# Mutating a nanobody against a YgiT-type zinc finger protein

The target, a bacterial YgiT-type zinc finger domain-containing protein: MNCINCCLEEQFTIVVKNKVQFNNVPVKQCVNCEQKEFAMRDLLILEHYAKQGLEKEEVEFEDISVAYQNMSINELISYSPLQ

The starting nanobody: QVQLQESGGGLVQAGGSLRLSCAASGSNFIILSAGWYRQAPGKEREFVAGITRDGSTNYADSVKGRFTISRDNDTVYLQMNSLKPEDTAVYYCAAFVLRLDDEIVLTEYWGQGTQVTVSS

A model of the two together, with the target as the first chain:
């Protein structure tokens, strides 16, 4: 669902259950319908980092985004299940 | 909550084809990556095929060229062609899912499995 003329840029915490917590992930949210939209690359980065098997870690999302800014999509999609 | 349900399994002769589906149900979620795994009797579960949210795919060597994974929003498909008796297994769908409730949570969900039997 696309929101028109009502989207606000926000930041949210995303929790990987019993593993890592990502602080300040950018989100576009409609103030009227509360629909949330994430950038595709951010979602790929979140998934890639979460699959590294780190436990109970709290990280600032921008630090990870900068660290992975030059990775190709092929490098980000190194496919494996969650541990 | 999100639930994954497989369908499309069954009995087929060697050389035949089957199409598996994995439907996700629930509210306020985004499926990131999803994949198919299989487990034959007495063996460990193995990766078969995976697809990321951007549509990129990956396959186990044993199924390359015969199986094709695809997705349509909340449904993931596995087209299985040129089936062999060795493909006989329970096939499981799994997905890495972002739940968008009050707390945004990223977690993995698994289906219950669907039996595929390939007769010689």
């Amino acid at each position: 669902m696309n929101c028109i003329n009502c989207c606000l840029e926000e930041q949210f915490t995303i929790v990987v259950k019993n593993k890592v917590q990502f602080n300040n992930v950018p989100v576009k949210q409609c103030v009227n319908c509360e629909q949330k939209e994430f950038a595709m690359r951010d979602l790929l980065i979140l998934e890639h980092y979460a699959k590294q098997g780190l436990e109970k870690e709290e990280v600032e999302f921008e630090d990870i985004s900068v660290a992975y800014q030059n990775m190709s999509i092929n490098e980000l999609i190194s496919y494996s299940p969650l541990q | 909550q999100v639930q994954l349900q497989e369908s499309g399994g069954g009995l087929v002769q060697a050389g035949g084809s089957l199409r598996l589906s994995c439907a996700a149900s629930g509210s306020n979620f985004i499926i990131l990556s999803a994949g198919w795994y299989r487990q034959a009797p007495g063996k460990e579960r193995e990766f078969v095929a995976g697809i990321t949210r951007d549509g990129s795919t990956n396959y186990a060597d044993s199924v390359k060229g015969r199986f094709t994974i695809s997705r349509d929003n909340d449904t993931v498909y596995l087209q299985m062609n040129s089936l062999k008796p060795e493909d006989t297994a329970v096939y499981y769908c799994a997905a890495f899912v972002l739940r968008l409730d009050d707390e945004i949570v990223l977690t993995e969900y698994w289906g219950q499995g669907t039996q595929v039997t390939v007769s010689s």

Residues are numbered sequentially along each chain, not by an antibody scheme. Every structure and outcome here comes from computer prediction, and none has been measured at the bench.

The site combines target strands (F12, I14, V15, V16, K36), a loop residue (F38) and a helical face (M40, L43, E47, A50, K51). The nanobody's CDR1 and CDR2 loops lie against the helical face, while CDR3 pairs its backbone with target V15. Further contacts reach the target's C-terminal tail, around Y79 and L82.

## I104->L and E108->D

The first candidate, I104->L with E108->D in CDR3, is predicted to strengthen binding. Like the isoleucine, L104 rests against target F12, I14 and K36 and hydrogen-bonds through its backbone to V15. The shorter D108 gives up a hydrogen bond to the target's L82 backbone and lies against P81 and L82. These contacts do not explain the gain, but both mutations carry forward.

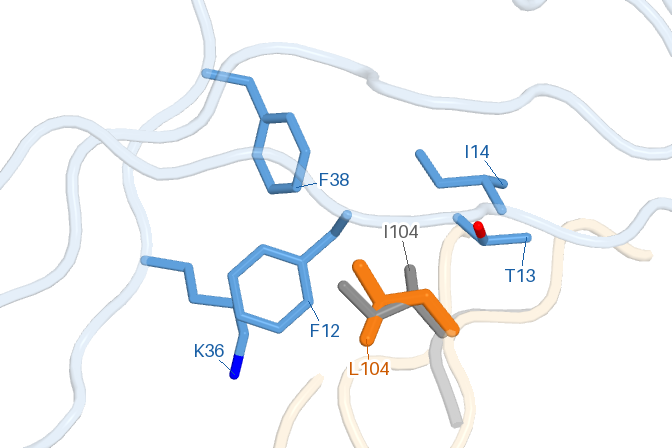
I104->L near target F12, I14 and K36, with the old side chain gray, the new one orange and target residues blue. Each close-up shows one of several predicted models, with close polar atoms joined by dashes; only those that persist from model to model count as bonds in the text.

## L32->E, G50->F and E103->R

With L32->E, G50->F and E103->R, computed binding goes down sharply, and no reliable complex emerges. Binder L32 in CDR1 had leaned on target L43 and E47, whereas G50 and E103 contributed little. A glutamate at 32 would replace hydrophobic contact with a negative charge beside the target's acidic E47, a plausible cause.

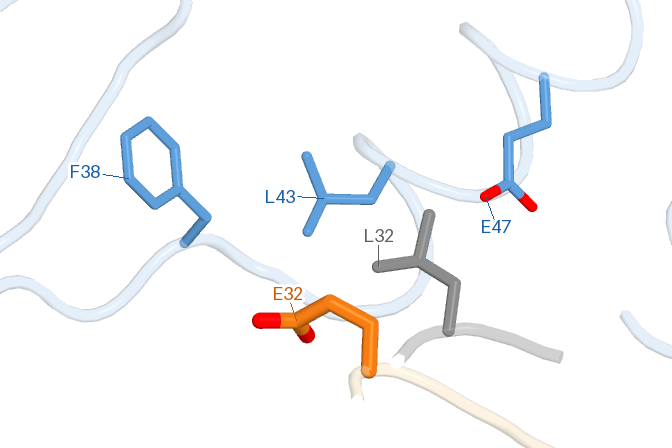
L32->E with target F38, L43 and E47.

## I51->Y and L98->K

Combining I51->Y and L98->K leaves predicted binding about level, so neither is kept. In CDR3, K98 trades contact with target I14 and F38 for a hydrogen bond to the K36 backbone. Binder Y51 finds no lasting partner. The nanobody shifts, losing some CDR1 contacts while its T52 gains target M40 and L44, so gains may offset losses.

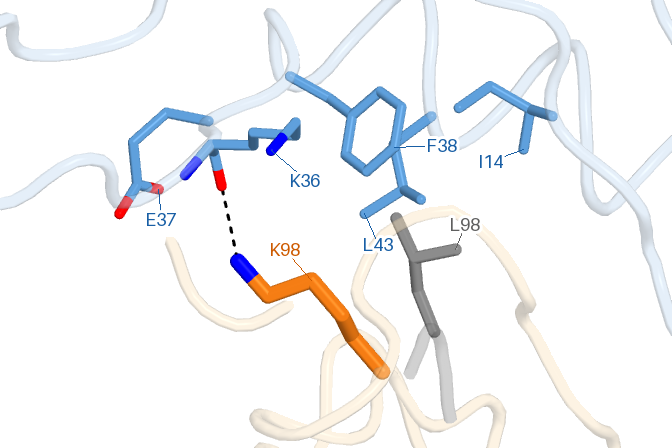
L98->K with target I14, K36 and F38.

## S33->P, R53->H and D54->Y

The trio S33->P, R53->H and D54->Y is expected to hurt badly, and the model cannot place it with confidence. Binder S33 had hydrogen-bonded to target E47 and K51, and proline has no hydroxyl to do so. The CDR2 mutations also alter the residues covering target M40 and L44, so blame may be shared.

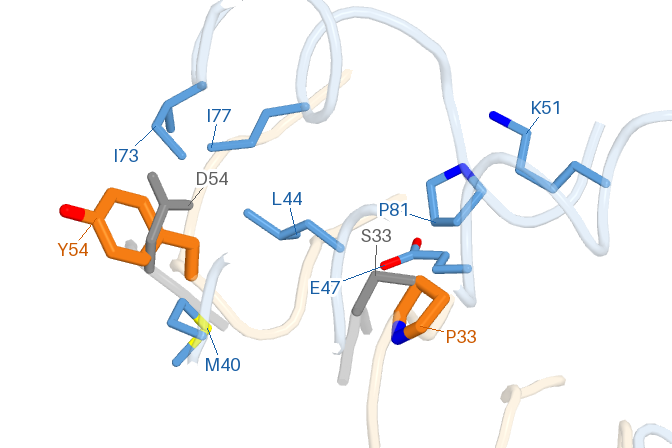
S33->P and D54->Y with target M40, L44, E47 and K51.

## S56->N, N58->A and L100->P

A candidate carrying S56->N, N58->A and L100->P is a much poorer predicted binder, with no trustworthy placement. Binder S56 only grazed the target's tail, but N58 met Y79 and L100 met F38. Alanine shortens the reach at 58, and proline at 100 may both uncover the target's aromatic ring and distort CDR3.

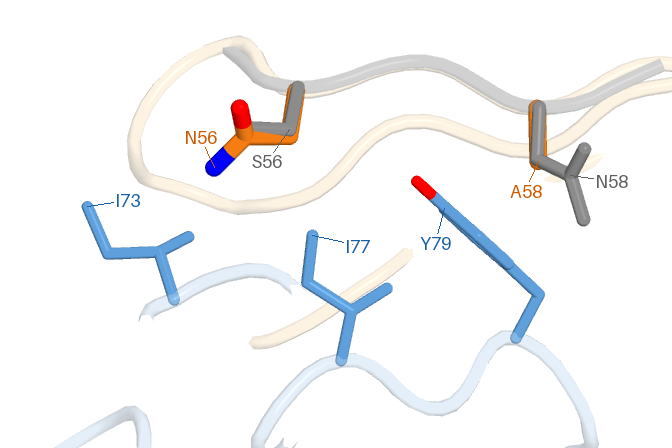
N58->A and S56->N laid onto the earlier design's pose, near target I73, I77 and Y79.

## I51->D, S56->F and L106->E

Together, I51->D, S56->F and L106->E underperform heavily in silico, leaving the binding mode unresolved. The two CDR2 positions had only brushed the target. Binder L106 sat against target I14 and V16, its backbone bonded to V15 and K17. Burying a carboxylate among those hydrophobic side chains would probably be costly.

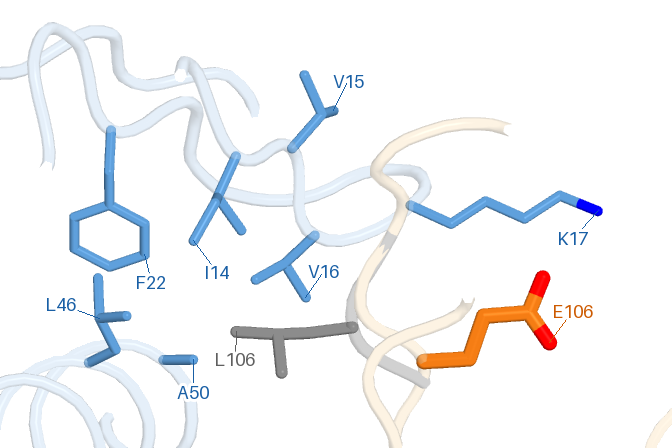
L106->E with target I14, V15, V16 and K17.

## D108->Y

Alone, D108->Y makes no real difference to computed binding and is not adopted. The tyrosine keeps contact with target L82 and loses P81. This end of CDR3 apparently needs neither a negative charge nor a small side chain.

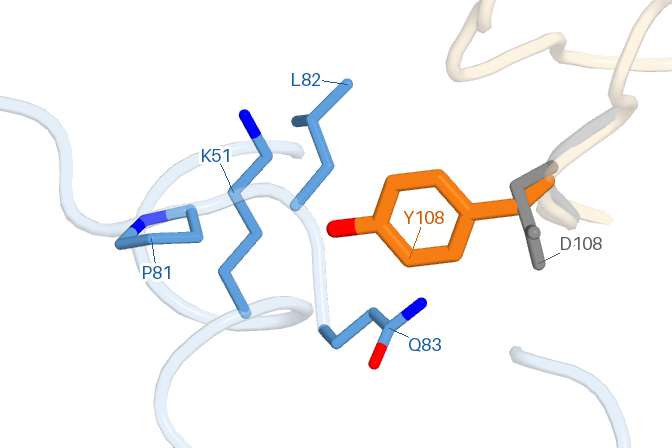
D108->Y with target P81 and L82.

## L98->W and V105->W

The pair L98->W and V105->W is predicted to weaken binding greatly, and yields no dependable complex. Binder L98 had fitted against target I14 and F38, while V105 just skimmed V15. One or both bulky rings may keep CDR3 from settling alongside the target strand.

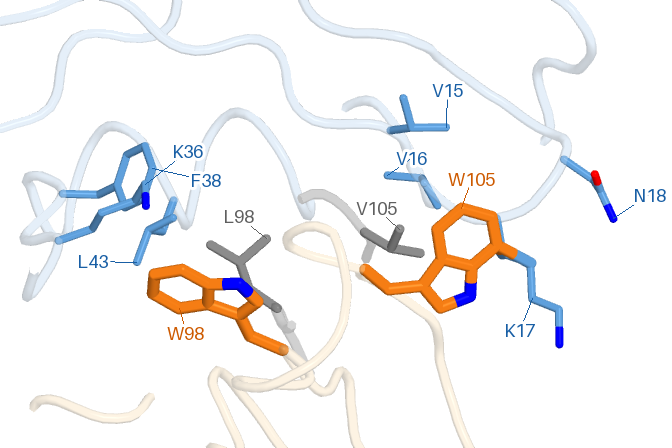
L98->W and V105->W with target V15, K17, K36 and F38.

## R53->K and F96->Y

After R53->K and F96->Y, computed binding holds roughly steady, and the best design so far stands. Binder K53 adds target L43 to its contact with M40. In CDR3, Y96 keeps target E47 and K51 but loses A50 and L82. New tail contacts from binder Y37 and W110 may compensate.

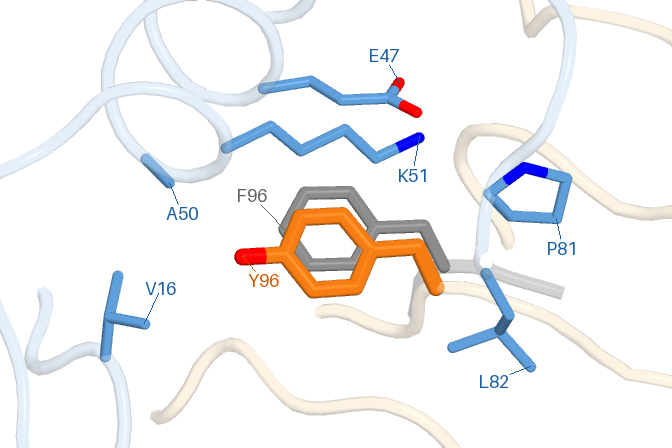
F96->Y with target E47, A50, K51 and L82.

## A94->L and D108->S

Introducing A94->L and D108->S gives a poorer predicted binder. L94 touches target P81 just as alanine did, while S108 hardly reaches P81 and L82. Binder F96 also loses target A50. The larger leucine may nudge the interface, or the serine may leave too little contact.

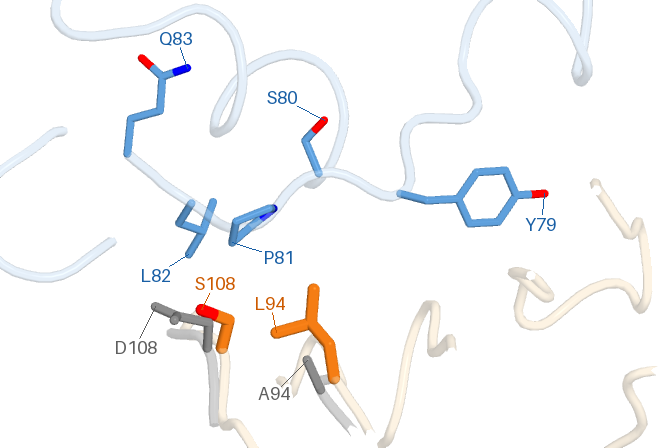
D108->S and A94->L with target Y79, P81 and L82.

## L32->F, L100->I and T107->F

Computed binding falls steeply with L32->F, L100->I and T107->F. Binder F32 keeps target L43 but exchanges E47 for L46. I100 leaves target F38 and only grazes K36, while F107 meets K17 as threonine did. The leucines' replacements are both hydrophobic, which suggests that shape matters as well as greasiness.

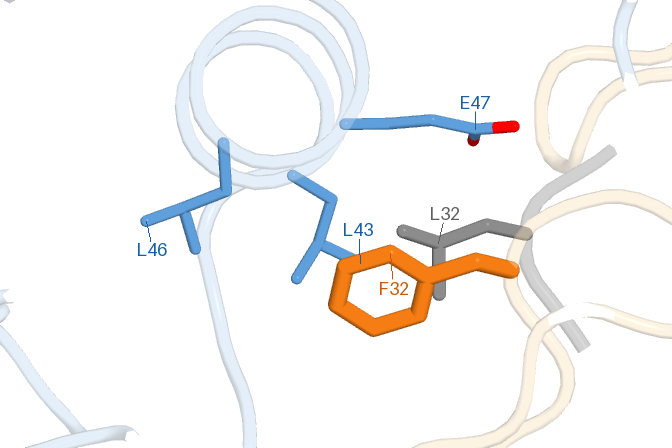
L32->F with target L43, L46 and E47.

## L106->I

The single mutation L106->I is expected to help, and this candidate becomes the best design so far. Isoleucine keeps the contacts with target I14 and V16 and the backbone bonds to V15 and K17, and it also reaches A50 on the helix. Its beta-branched shape favors a strand conformation and may fill this space better. Other contacts adjust: binder I30 gains target L43, for example, and binder S33 loses its bond to K51.

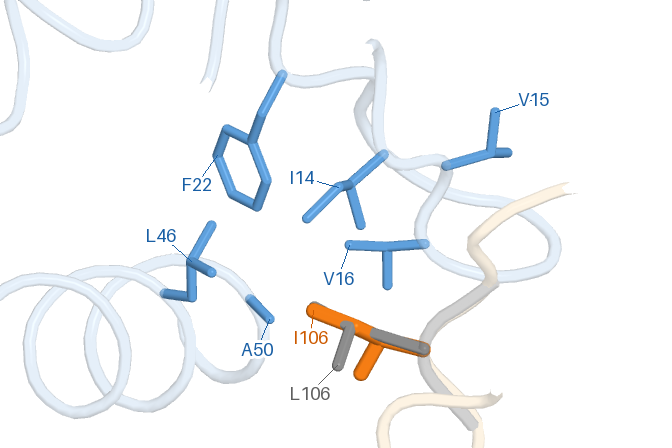
L106->I with target I14, V16, F22, L46 and A50.

## G35->F

By itself, G35->F is predicted to weaken binding substantially. The glycine, at the end of CDR1, scarcely met target L82, whereas phenylalanine presses against Y79, S80 and P81. The nanobody shifts, gaining some contacts but losing those from its I30 to target L43 and its Y37 to the L82 backbone. The ring probably acts as a wedge, so added contact need not mean a better fit.

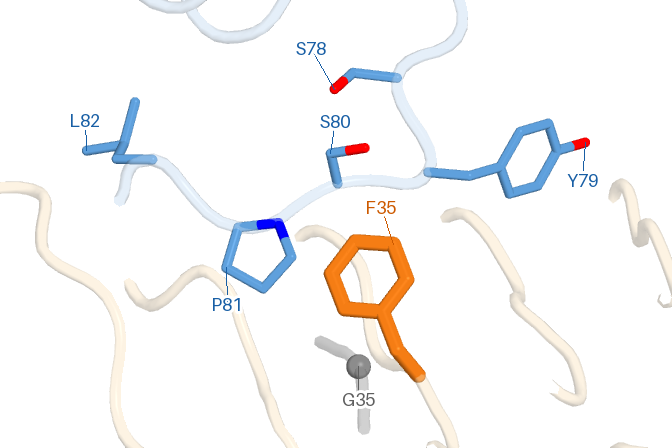
G35->F with target Y79, S80, P81 and L82.

## A34->M

Next door, A34->M is neutral in silico and is left behind. Methionine makes only the same glancing contact with target L82 as alanine, although binder T52 picks up P81. The longer side chain seems to add little to the interface.

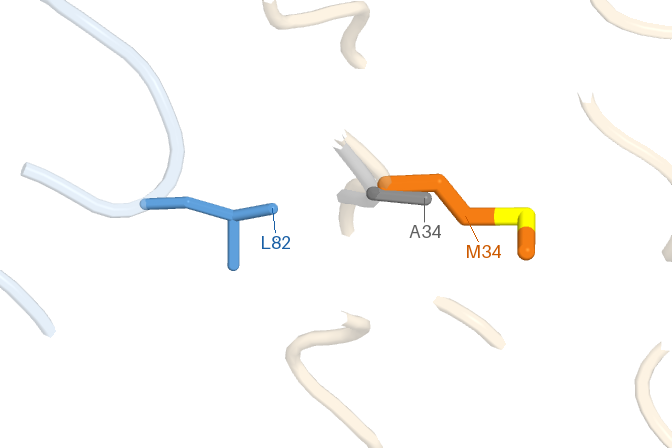
A34->M with target L82.

## L32->F, G35->E and L98->H

The set L32->F, G35->E and L98->H is expected to hurt severely, and its position on the target is uncertain. It replaces the leucines facing target L43 and E47 and target I14 and F38. It also adds bulk and charge at binder position 35, where phenylalanine alone fared poorly. Any of these could be responsible.

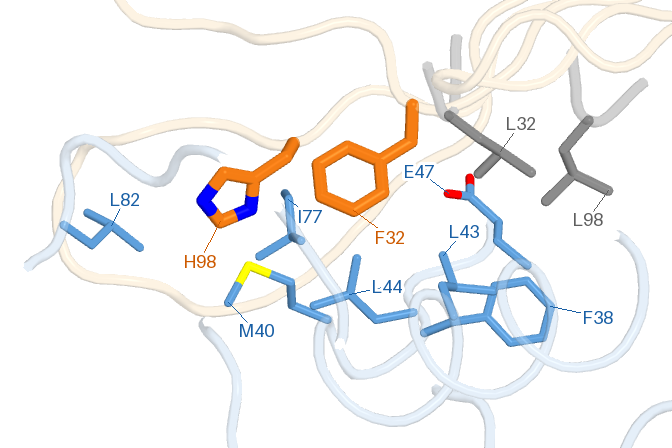
L32->F and L98->H with target F38, L43 and E47.

## R53->V, F96->L and T107->D

The candidate with R53->V, F96->L and T107->D outperforms the best design so far in silico, and all three mutations carry forward. Binder V53 adds target L44 to M40 and L43, a hydrophobic patch that should suit valine. L96 keeps target K51 and gains E47 while releasing A50 and L82. D107 forms a salt bridge with target K17, which threonine could only touch. Their separate contributions are unknown.

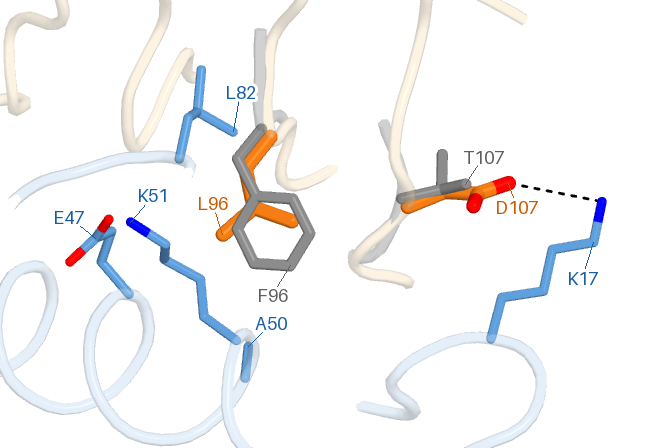
F96->L and T107->D with target K17, E47, A50 and K51.

## D54->S, E103->R and V105->T

Predicted binding is essentially unchanged by D54->S, E103->R and V105->T, which are not retained. Binder S54 keeps target L44 but loses M40, and R103 and T105 merely brush the target strand. The salt bridge to target K17 passes from binder D107 to D108, suggesting that either aspartate can supply it.

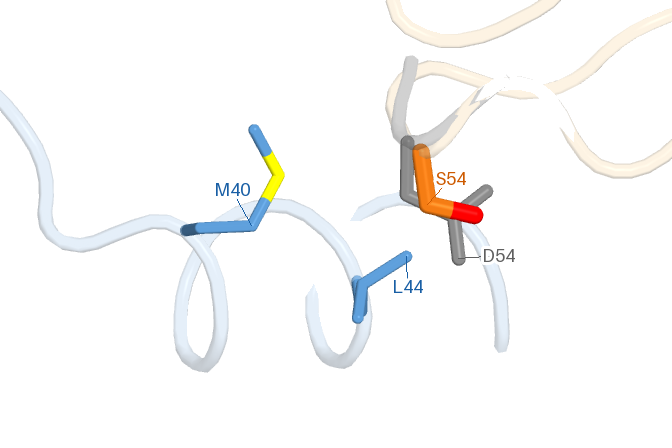
D54->S with target M40 and L44.

## L96->T, L98->Y and I106->R

Changing CDR3 with L96->T, L98->Y and I106->R sends computed binding far down, with no convincing complex. Binder L96 had lain along target E47 and K51, L98 against I14 and F38, and I106 among I14, V16 and A50. All three become more polar, and arginine seems especially ill-suited to the hydrophobic space at 106.

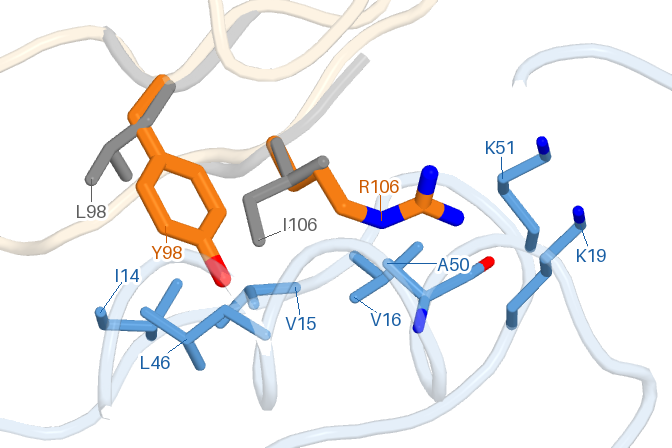
I106->R and L98->Y laid onto the earlier design's pose, near target I14, V16, L46 and A50.

## L32->N, A34->F and V53->F

With L32->N, A34->F and V53->F, the nanobody is a far poorer predicted binder and has no well-defined placement. Asparagine removes the leucine's hydrophobic contact with target L43. Phenylalanine may crowd target M40, L43 and L44 where valine fitted. Binder A34 had no stable target contact, so a ring there might instead disturb the nanobody itself.

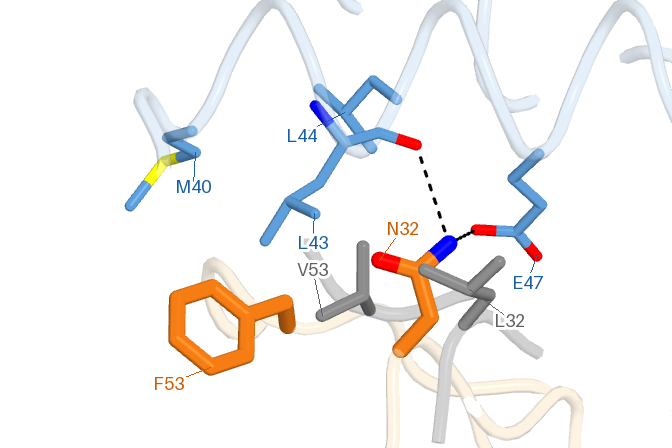
L32->N and V53->F with target M40, L43, L44 and E47.

## The resulting design

The best design overall: QVQLQESGGGLVQAGGSLRLSCAASGSNFIILSAGWYRQAPGKEREFVAGITVDGSTNYADSVKGRFTISRDNDTVYLQMNSLKPEDTAVYYCAALVLRLDDELVIDDYWGQGTQVTVSS

It carries R53->V, F96->L, I104->L, L106->I, T107->D and E108->D. Its modelled interface is confident, and its predicted binding is far better than that of the start.

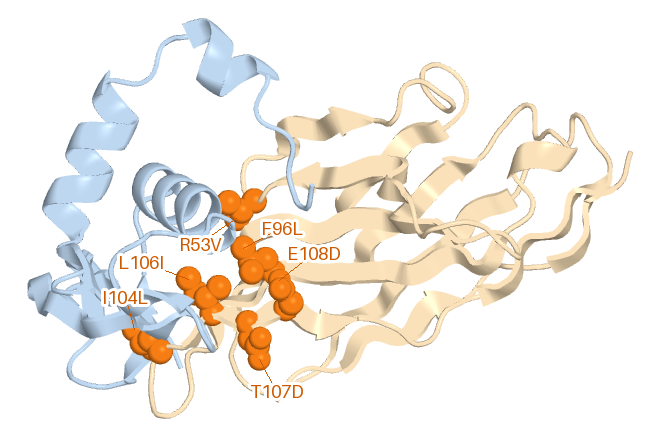
The whole final complex, with the target pale blue, the binder pale orange and side chains that differ from the start as orange spheres.

## What this target wants from a binder

The predictions favor a CDR3 that pairs its backbone with target V15 and K17 and presents aliphatic side chains. Binder L104 covers target F12 and I14, L98 and L100 cover F38, and I106 fits among I14, V16 and A50. Isoleucine at 106 is the only gain traced to a single mutation. An aspartate at 107 or 108 complements target K17.

On the helical face, they favor binder I30, L32 and V53 against the hydrophobic patch around target L43, with S33 hydrogen-bonding to E47 and L96 lying along E47 and K51. Binder positions 54, 103, 105 and 108 tolerate some change.

Avoid bulk at binder position 35. Be wary of charge at 106, replacing L32 or L100, proline at 33 and rings at 98, although these were tested only alongside other mutations.